# A nanobody against an archaeal DUF424 domain-containing protein

Target sequence: MITMKVTNINGEILLAAADSELVGREFRSGRLHINVKPEFYGEMKVSDETFLSTMNICTIANLVGRHVIDLAIKANFIDPENVINIGDVPHAQMARMPE

Starting nanobody, numbered sequentially along the chain: QVQLVESGGGLVQAGGSLRLSCAASGNIRGDVRMGWYRQTPGSQRELVATIYAAGGNFAGNTNYVDSVKGRFTISGDNAKNTVYLQMSSLKPEDTAVYYCNLLRLNSDKGRLEDYWGQGTQVTVSS

Backbone model:
Amino acid sequence: MITMKVTNINGEILLAAADSELVGREFRSGRLHINVKPEFYGEMKVSDETFLSTMNICTIANLVGRHVIDLAIKANFIDPENVINIGDVPHAQMARMPE
Amino acid sequence: QVQLVESGGGLVQAGGSLRLSCAASGNIRGDVRMGWYRQTPGSQRELVATIYAAGGNFAGNTNYVDSVKGRFTISGDNAKNTVYLQMSSLKPEDTAVYYCNLLRLNSDKGRLEDYWGQGTQVTVSS
């Protein structure tokens, strides 16, 4: 299950998406820290297909978790070299120019 | 609170170069998107270039509007919380006020934070 939220700001479309089991949890590794809050990542659970469709229209994506990251890599939205790990939890971001 | 201070603008002849800087003061941690916008009188601000930092590292993921590709380069210096826009092969149509923008994805507070600099004038004479 994927949990996601879409926010419009400054003409940009921000997609915040996380593996649903990570929502409400906090992860730390050295200086790296992420808190997977529903206020930011949302509460709406969506299918893989809905997530990928939304990735195709967003201009900024903030992604947390192995499932969302693997999907994004497979669909060529994310370069694997840009993935960071906060402990065992992968995290990546994507940005593109508005079309 | 984060404050953004731009510098490096000025008057330059067509074909010349300038380097804009945007220094962020305050405590920036986590995920940030920094970008340069530009604006001419009577027009909306347009996004020129972006750079993303995940976990405090500016490690690529840069984007440019088509009109500046190959001429402008955005980069970041993690140690100084500073982003640069290296502008080369400048044209009169690049004349504008350039604004730095920072979007902080503040996961600790569950919110998106949006900060703007004061702007720096770039004037390219023919």

All structures and binding outcomes here were computed, with each mutant judged on its predicted interface, and none was measured.

## R33Y

Arg33, in the binder's CDR1, formed a salt bridge with target Glu12. The tyrosine mutant was predicted to underperform the starting design by a wide margin. It had no reliable binding pose, plausibly because a neutral ring could not replace the charge pairing.

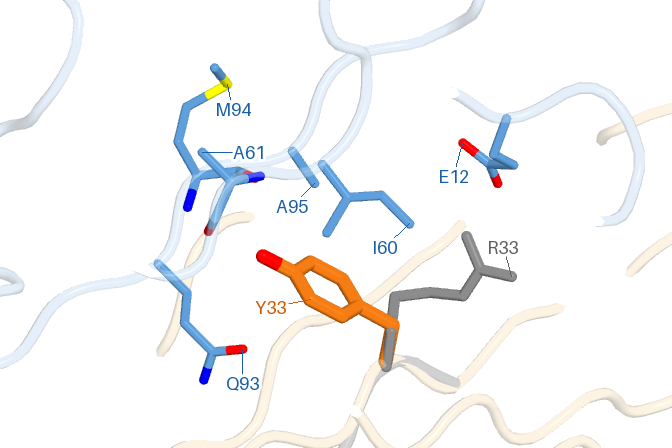
R33Y laid onto the earlier pose near target Glu12 and Ile60, with the old side chain gray, the new one orange and target residues blue. Only one of the repeated predictions is pictured each time, with dashes for its possible hydrogen bonds; only those that persist from model to model count as bonds in the text.

## S107T

Ser107, in CDR3, hydrogen-bonded to the backbone of target Asn35. Swapping in threonine left an about equally good binder in the model, and the starting design remained the current lead. Thr107 packed against the target's helical Phe40 and Tyr41, apparently an even trade for the hydrogen bond.

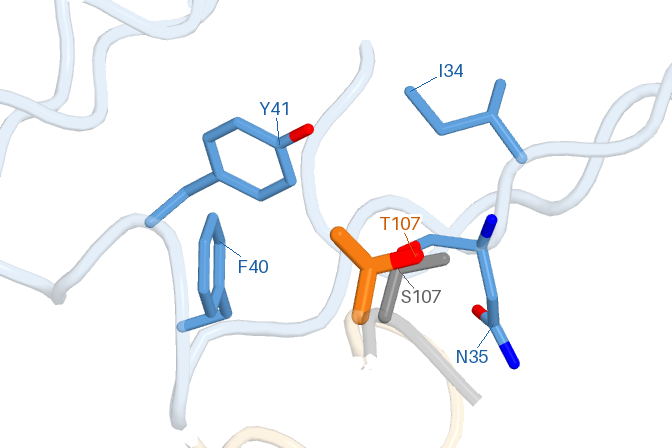
S107T beside target Asn35, Phe40 and Tyr41.

## L105Y

Leu105, in CDR3, rested against target Phe40 and Asn62. Predicted binding after the change to tyrosine was greatly reduced. No dependable pose emerged, suggesting that the site could not accommodate a longer, rigid side chain with a polar tip.

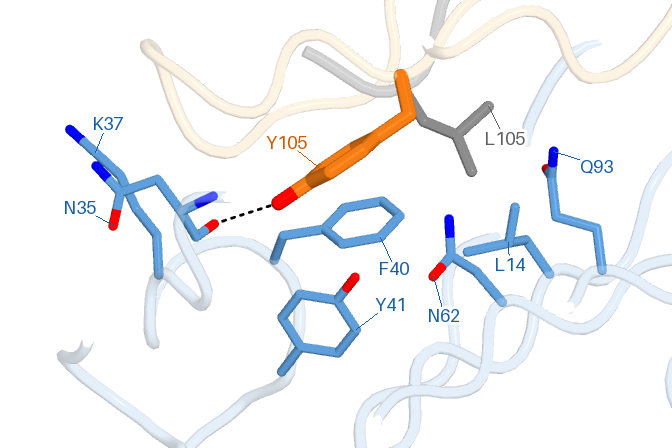
L105Y among target Leu14, Phe40, Tyr41 and Asn62.

## S107R

Here arginine replaced binder Ser107, the partner of the target's Asn35 backbone. The computed affinity was far lower, and the model could not place the binder with confidence. Since threonine had been tolerated, arginine's length or charge was the likely obstacle.

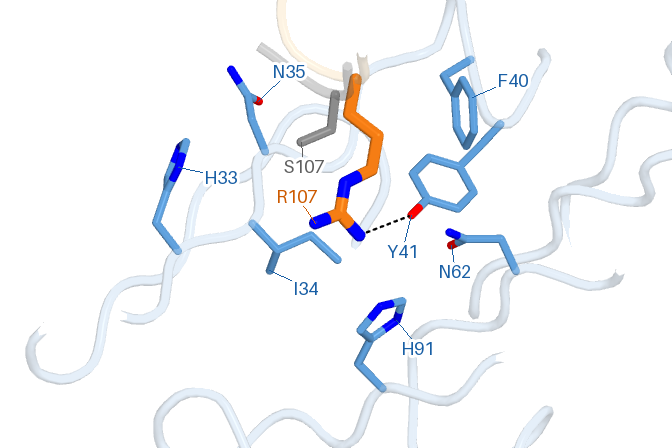
S107R near target Asn35, Phe40 and Tyr41.

## L103F, D108E and D114E

Three CDR3 side chains grew together. Leu103 and Asp114 had packed against target Ile9, with Asp114 also hydrogen-bonded to Asn10. Asp108 had hydrogen-bonded to target His33 and, through its backbone, to Lys37, while lying near the like-charged Glu26.

Modelled engagement of the target waned sharply, leaving no credible pose. Extra bulk or misplaced carboxylates could have been responsible, but no single change could be blamed.

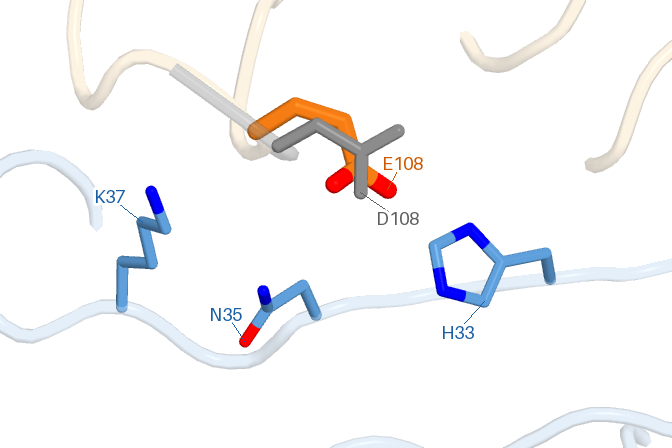
D108E beside target His33, Asn35 and Lys37.

## Y52S

Tyr52, in CDR2, lay against the target's strand residues Ile60, Gln93 and Ala95. The serine mutant was predicted to be a much worse binder.

Ser52 hydrogen-bonded to the backbone of target Ala95, and the pose shifted. Binder Val32 reached target Ile60 and binder Arg33 reached Arg96 and Pro98, but binder Asp31 lost its hold on target Asn62 and His91. The ring had probably supplied a broad packing surface that a small hydroxyl group could not replace.

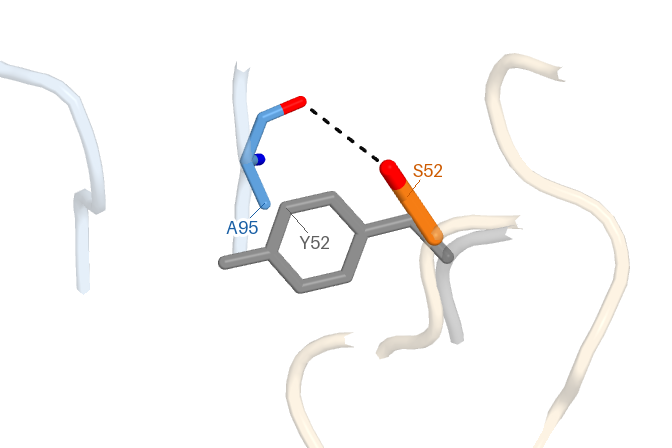
Y52S beside target Ala95, with the old binder laid onto the new pose.

## R33K, R111Y and L112Y

In CDR1, Arg33 paired with target Glu12. In CDR3, Arg111 only grazed target Phe40, while Leu112 packed against Ile9 and Leu14. The triple mutant fell far behind the current lead in the prediction and had no settled pose. Lysine kept the charge but lacked arginine's reach and forked geometry, and either tyrosine might have crowded the target. These effects could not be separated.

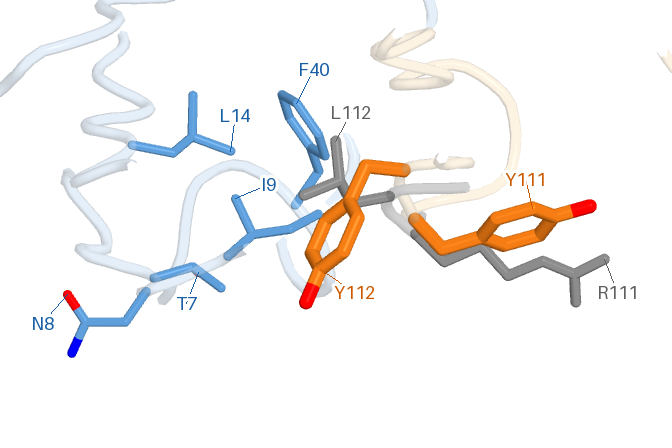
R111Y and L112Y near target Ile9, Leu14 and Phe40.

## R29F, V32F and S107T

Arg29 and Val32, in CDR1, had no persistent target contacts, while binder Ser107 bonded to the backbone of target Asn35. Swapping in all three residues gave a stronger predicted binder, which became the current lead.

Thr107 again packed against target Phe40 and Tyr41, but neither phenylalanine touched the target consistently. Binder Tyr52 lost contact with target Gln93, and binder Asn63 lost its bond to the Ala95 backbone. S107T alone had been neutral, which pointed to the CDR1 changes or the combination, although the contacts did not explain the gain.

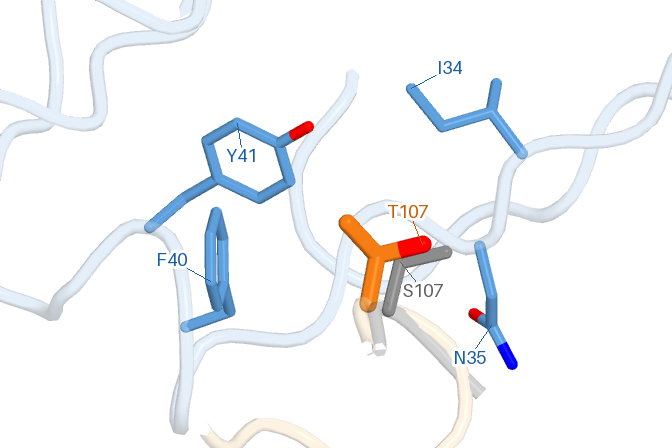
S107T with target Ile34, Asn35, Phe40 and Tyr41.

## D114P

In the current lead, CDR3's Asp114 hydrogen-bonded to Asn10 in a target loop. With proline there, modelled binding was reduced. Pro114 made no lasting contact, though binder Tyr52 regained target Gln93. The missing hydrogen bond, or proline's constraint on the backbone, probably accounted for the decline.

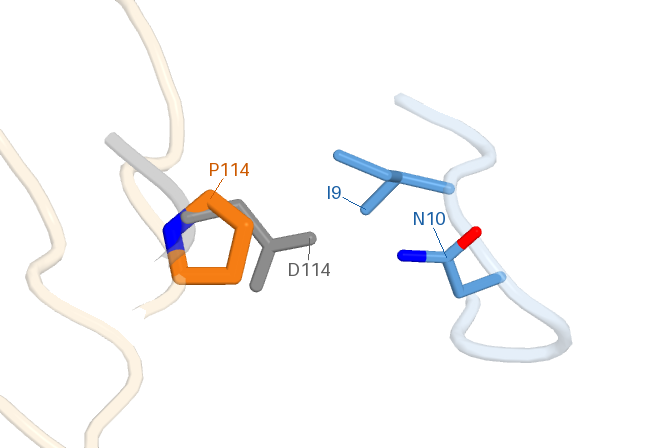
D114P beside target Ile9 and Asn10.

## F29R, D31E and T107S

Two reversions accompanied a longer acid in CDR1. Binder Phe29 had no regular partner, and Thr107 lay against target Phe40 and Tyr41. Binder Asp31 hydrogen-bonded to target Asn62 and His91 and packed against His91 and Gln93. After the three changes, the expected affinity was lower.

Glu31 kept both hydrogen bonds but not the His91 packing, Ser107 kept the aromatic contacts, and Arg29 remained unengaged. Elsewhere, the binder gained contacts from Tyr37 to target Asn10 and from Tyr52 to Gln93, but lost those from Tyr52 to Ala95, Ala53 to Gln93 and Leu105 to Asn62. The cost may have come from this scattered loosening, with no one change clearly responsible.

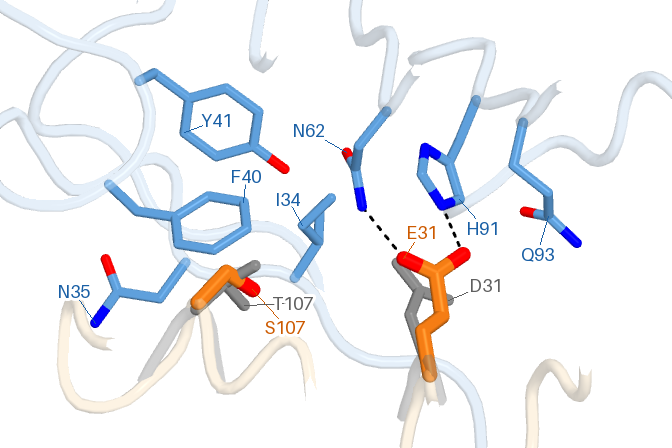
D31E and T107S with target Phe40, Tyr41, Asn62, His91 and Gln93.

## D31I, N106D and T107S

Binder Asp31 bonded to target Asn62 and His91. In CDR3, Asn106 brushed target Phe40, and Thr107 packed against Phe40 and Tyr41. Predicted engagement by this mutant fell steeply, and no trustworthy pose was found. A new negative charge near both the target's Phe40 and the binder's own Asp108 was one possible cause, but the mutant did not isolate it.

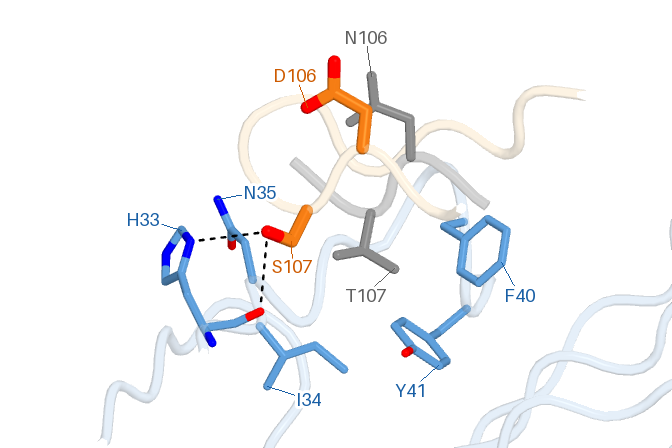
N106D and T107S near target Asn35, Phe40 and Tyr41.

## N57K

Asn57, in CDR2, had no stable contact with the target. Lysine was computed to be a roughly neutral change and was not kept. It too found no partner, as might be expected outside the interface. At target Gln93, a hydrogen bond from binder Asp31 replaced one from the backbone of binder Ala53.

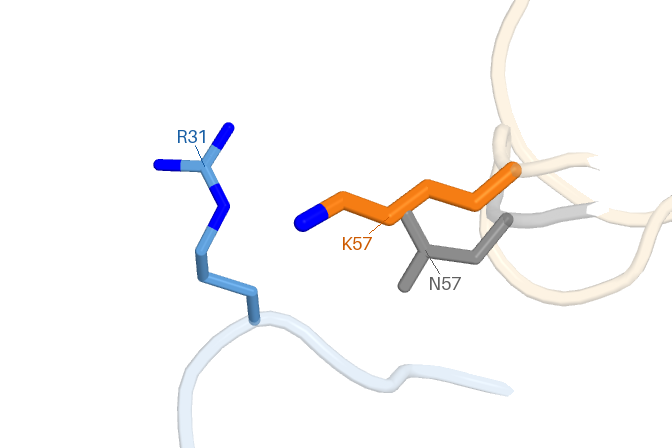
N57K near target Arg31.

## G110A

Gly110, in CDR3, skimmed target Lys37, Glu39 and Phe40. The alanine mutant about matched the current lead in the prediction and was set aside. Ala110 packed against Glu39 and Phe40, and binder Asn63 recovered its bond to the target's Ala95 backbone. Binder Asp108, however, came close to target Glu26, and that repulsion may have offset the gains.

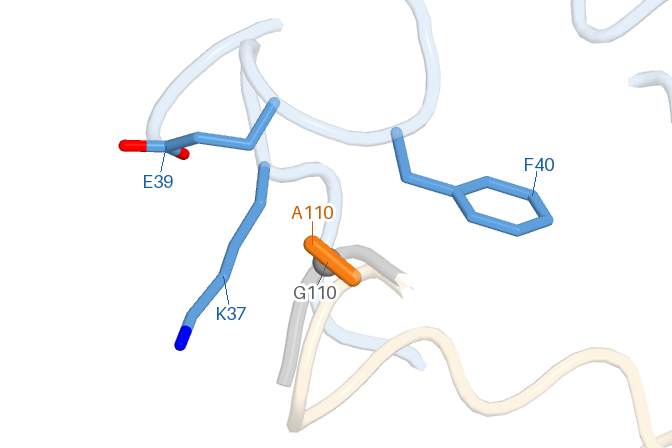
G110A beside target Lys37, Glu39 and Phe40.

## R33Y in the current lead

Binder Arg33 still formed its salt bridge with target Glu12. Swapping in tyrosine on this background produced a far weaker predicted binder, again without a reliable pose. The repeat supported the inference that the charge pair anchored the complex.

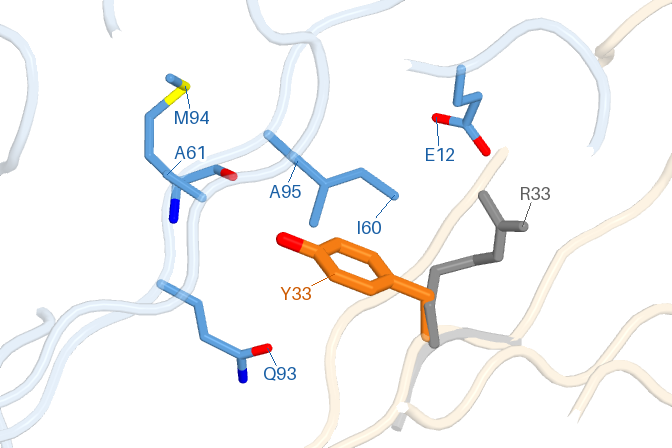
R33Y laid onto the earlier pose near target Glu12, Ile60 and Ala95.

## A54L

Ala54, in CDR2, made only glancing contact with target Ile84 and Gln93. Computed binding improved with leucine, and this mutant became the current lead. Leu54 packed against target Ile84, His91, Ala92 and Gln93. The larger nonpolar side chain seemed to cover a surface that alanine had scarcely reached.

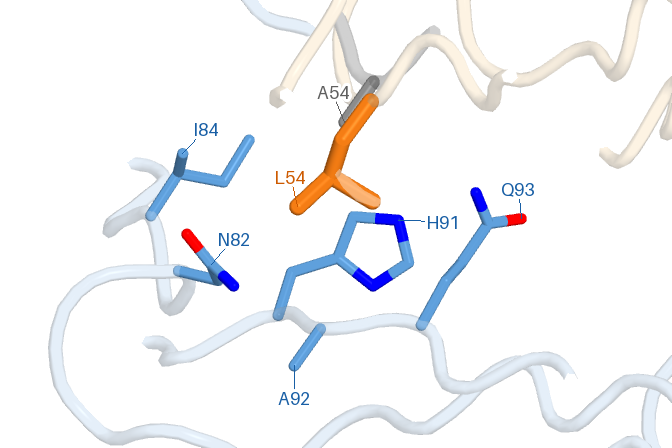
A54L among target Ile84, His91, Ala92 and Gln93.

## T50V

Thr50, in CDR2, lightly touched target Met97. After the change to valine, the predicted affinity was lower. Val50 had no consistent target contact, while binder Arg33 gained packing against target Glu12. The two side chains are similar in shape, so the hydroxyl may have mattered, but the contacts did not show how.

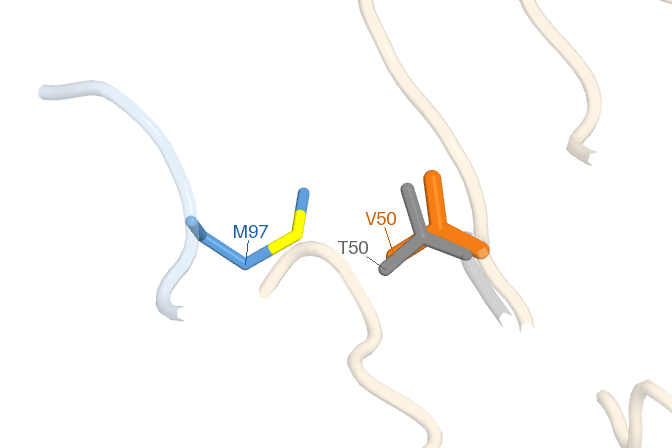
T50V beside target Met97.

## D31I

Binder Asp31 hydrogen-bonded to target Asn62 and His91 and packed against His91 and Gln93. With isoleucine as the only change, modelled engagement intensified, and the mutant became the current lead.

The pose shifted, and the backbones of binder Gly30 and Ile31 both hydrogen-bonded to target Gln93. Binder Phe29 now met target Leu32, and Phe32 met Leu14. In exchange, binder Leu47 left target Met97 and Pro98, and Leu54 left Ile84. Removing the aspartate probably let CDR1 reseat and put its aromatic rings to use. The earlier triple mutant containing D31I had presumably suffered from its other changes or from the absence of Leu54.

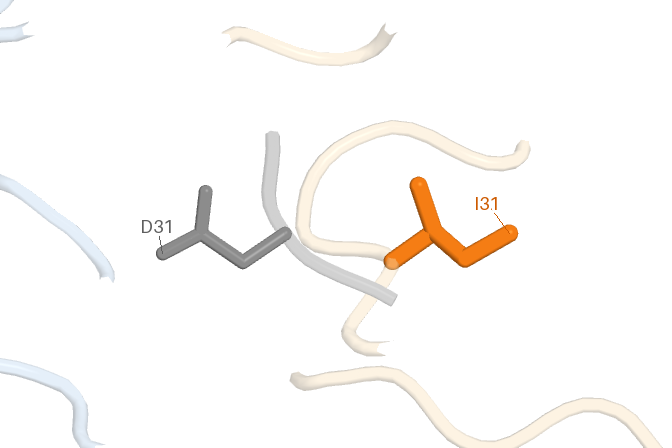
D31I with the old binder laid onto the new pose and no target residue close enough to be drawn.

## L112V

Leu112, in CDR3, now packed against target Ile9, Leu14 and Phe40. The valine mutant was a much poorer binder by prediction.

Val112 retained Ile9 and Phe40 but fell short of Leu14. The binder also lost contacts from Gly30 to target Gln93, Asn101 to Asn10 and Thr107 to Ile34, while its Asn61 gained a bond to the Ala95 backbone. Leucine's extra reach appeared necessary to span this hydrophobic patch.

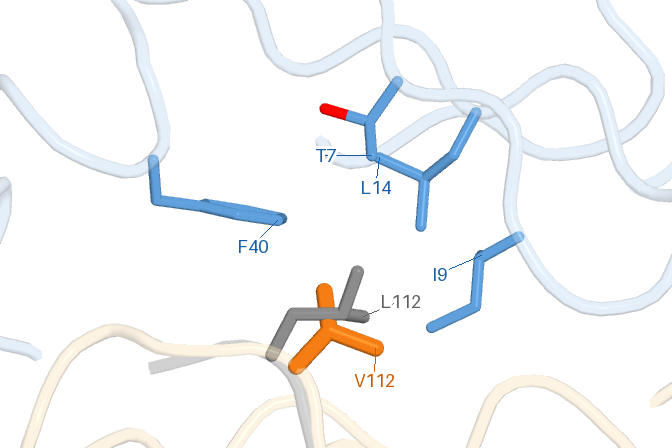
L112V among target Ile9, Leu14 and Phe40.

## G55E, G110S and L112Q

Gly55, in CDR2, grazed target Asn82, and Gly110, in CDR3, grazed Asn35, Lys37 and Phe40. Binder Leu112 spanned target Ile9, Leu14 and Phe40. This mutant was predicted to underperform the current lead severely.

It adopted a different pose, in which Glu55 just reached target His33 and neither Ser110 nor Gln112 held a contact. A polar amide on the hydrophobic patch was a plausible cause, although either glycine replacement could have contributed.

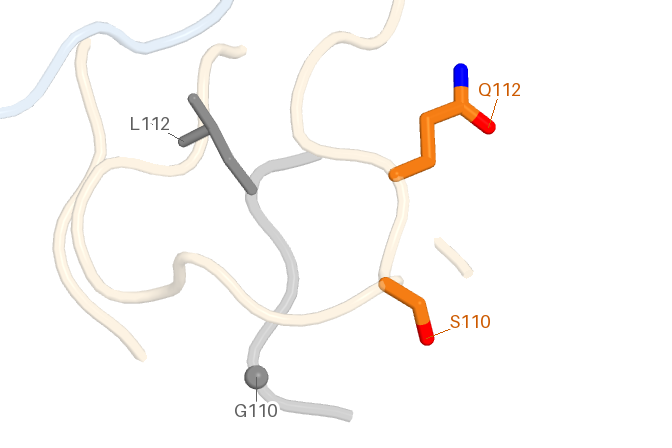
G110S and L112Q with the old binder laid onto the new pose and no target residue close enough to be drawn.

## The resulting design

The best design carried R29F, D31I, V32F, A54L and S107T. It was predicted to bind far better than the starting nanobody, with a confidently modelled interface.

Final sequence: QVQLVESGGGLVQAGGSLRLSCAASGNIFGIFRMGWYRQTPGSQRELVATIYALGGNFAGNTNYVDSVKGRFTISGDNAKNTVYLQMSSLKPEDTAVYYCNLLRLNTDKGRLEDYWGQGTQVTVSS

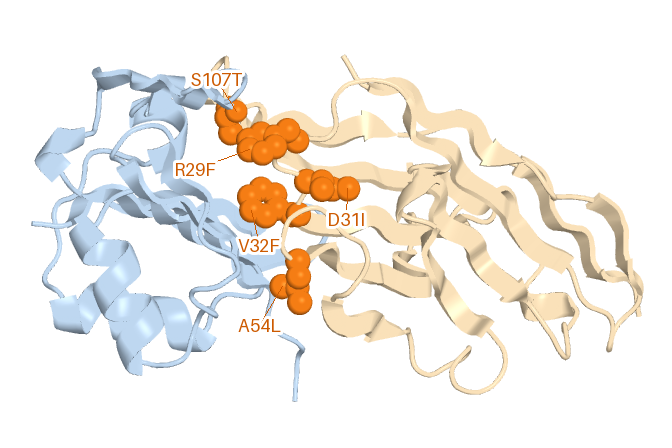
The whole final complex, with the target pale blue, the binder pale orange and the side chains that differ from the start as orange spheres.

## What this target wants from a binder

The predictions favored polar anchors at target Glu12 and Asn10. Glu12 was served by a salt bridge from binder Arg33, and Asn10 by hydrogen bonds from Asp114, Asn101, Tyr37 and Arg33.

They also favored well-fitted hydrophobic side chains. Binder Leu103, Leu105 and Leu112 covered the target's Ile9, Leu14 and Phe40, and the ring of Tyr52 lay over Ile60 and Ala95. With isoleucine at binder position 31, the CDR1 backbone bonded to target Gln93, Phe29 packed against Leu32 and Ile84, and Phe32 against Leu14, Ile60, Asn62 and Gln93. Leucine at binder position 54 helped when introduced, though it was not among the final pose's main contacts. Position 107 suited a small serine or threonine, beside Asp108 and its bond to target His33.

The predictions disfavored tyrosine at binder position 33 or 105, serine at 52, arginine at 107, valine at 50 and proline at 114. Every mutant that replaced Leu112 also fared much worse, including the one that merely shortened it.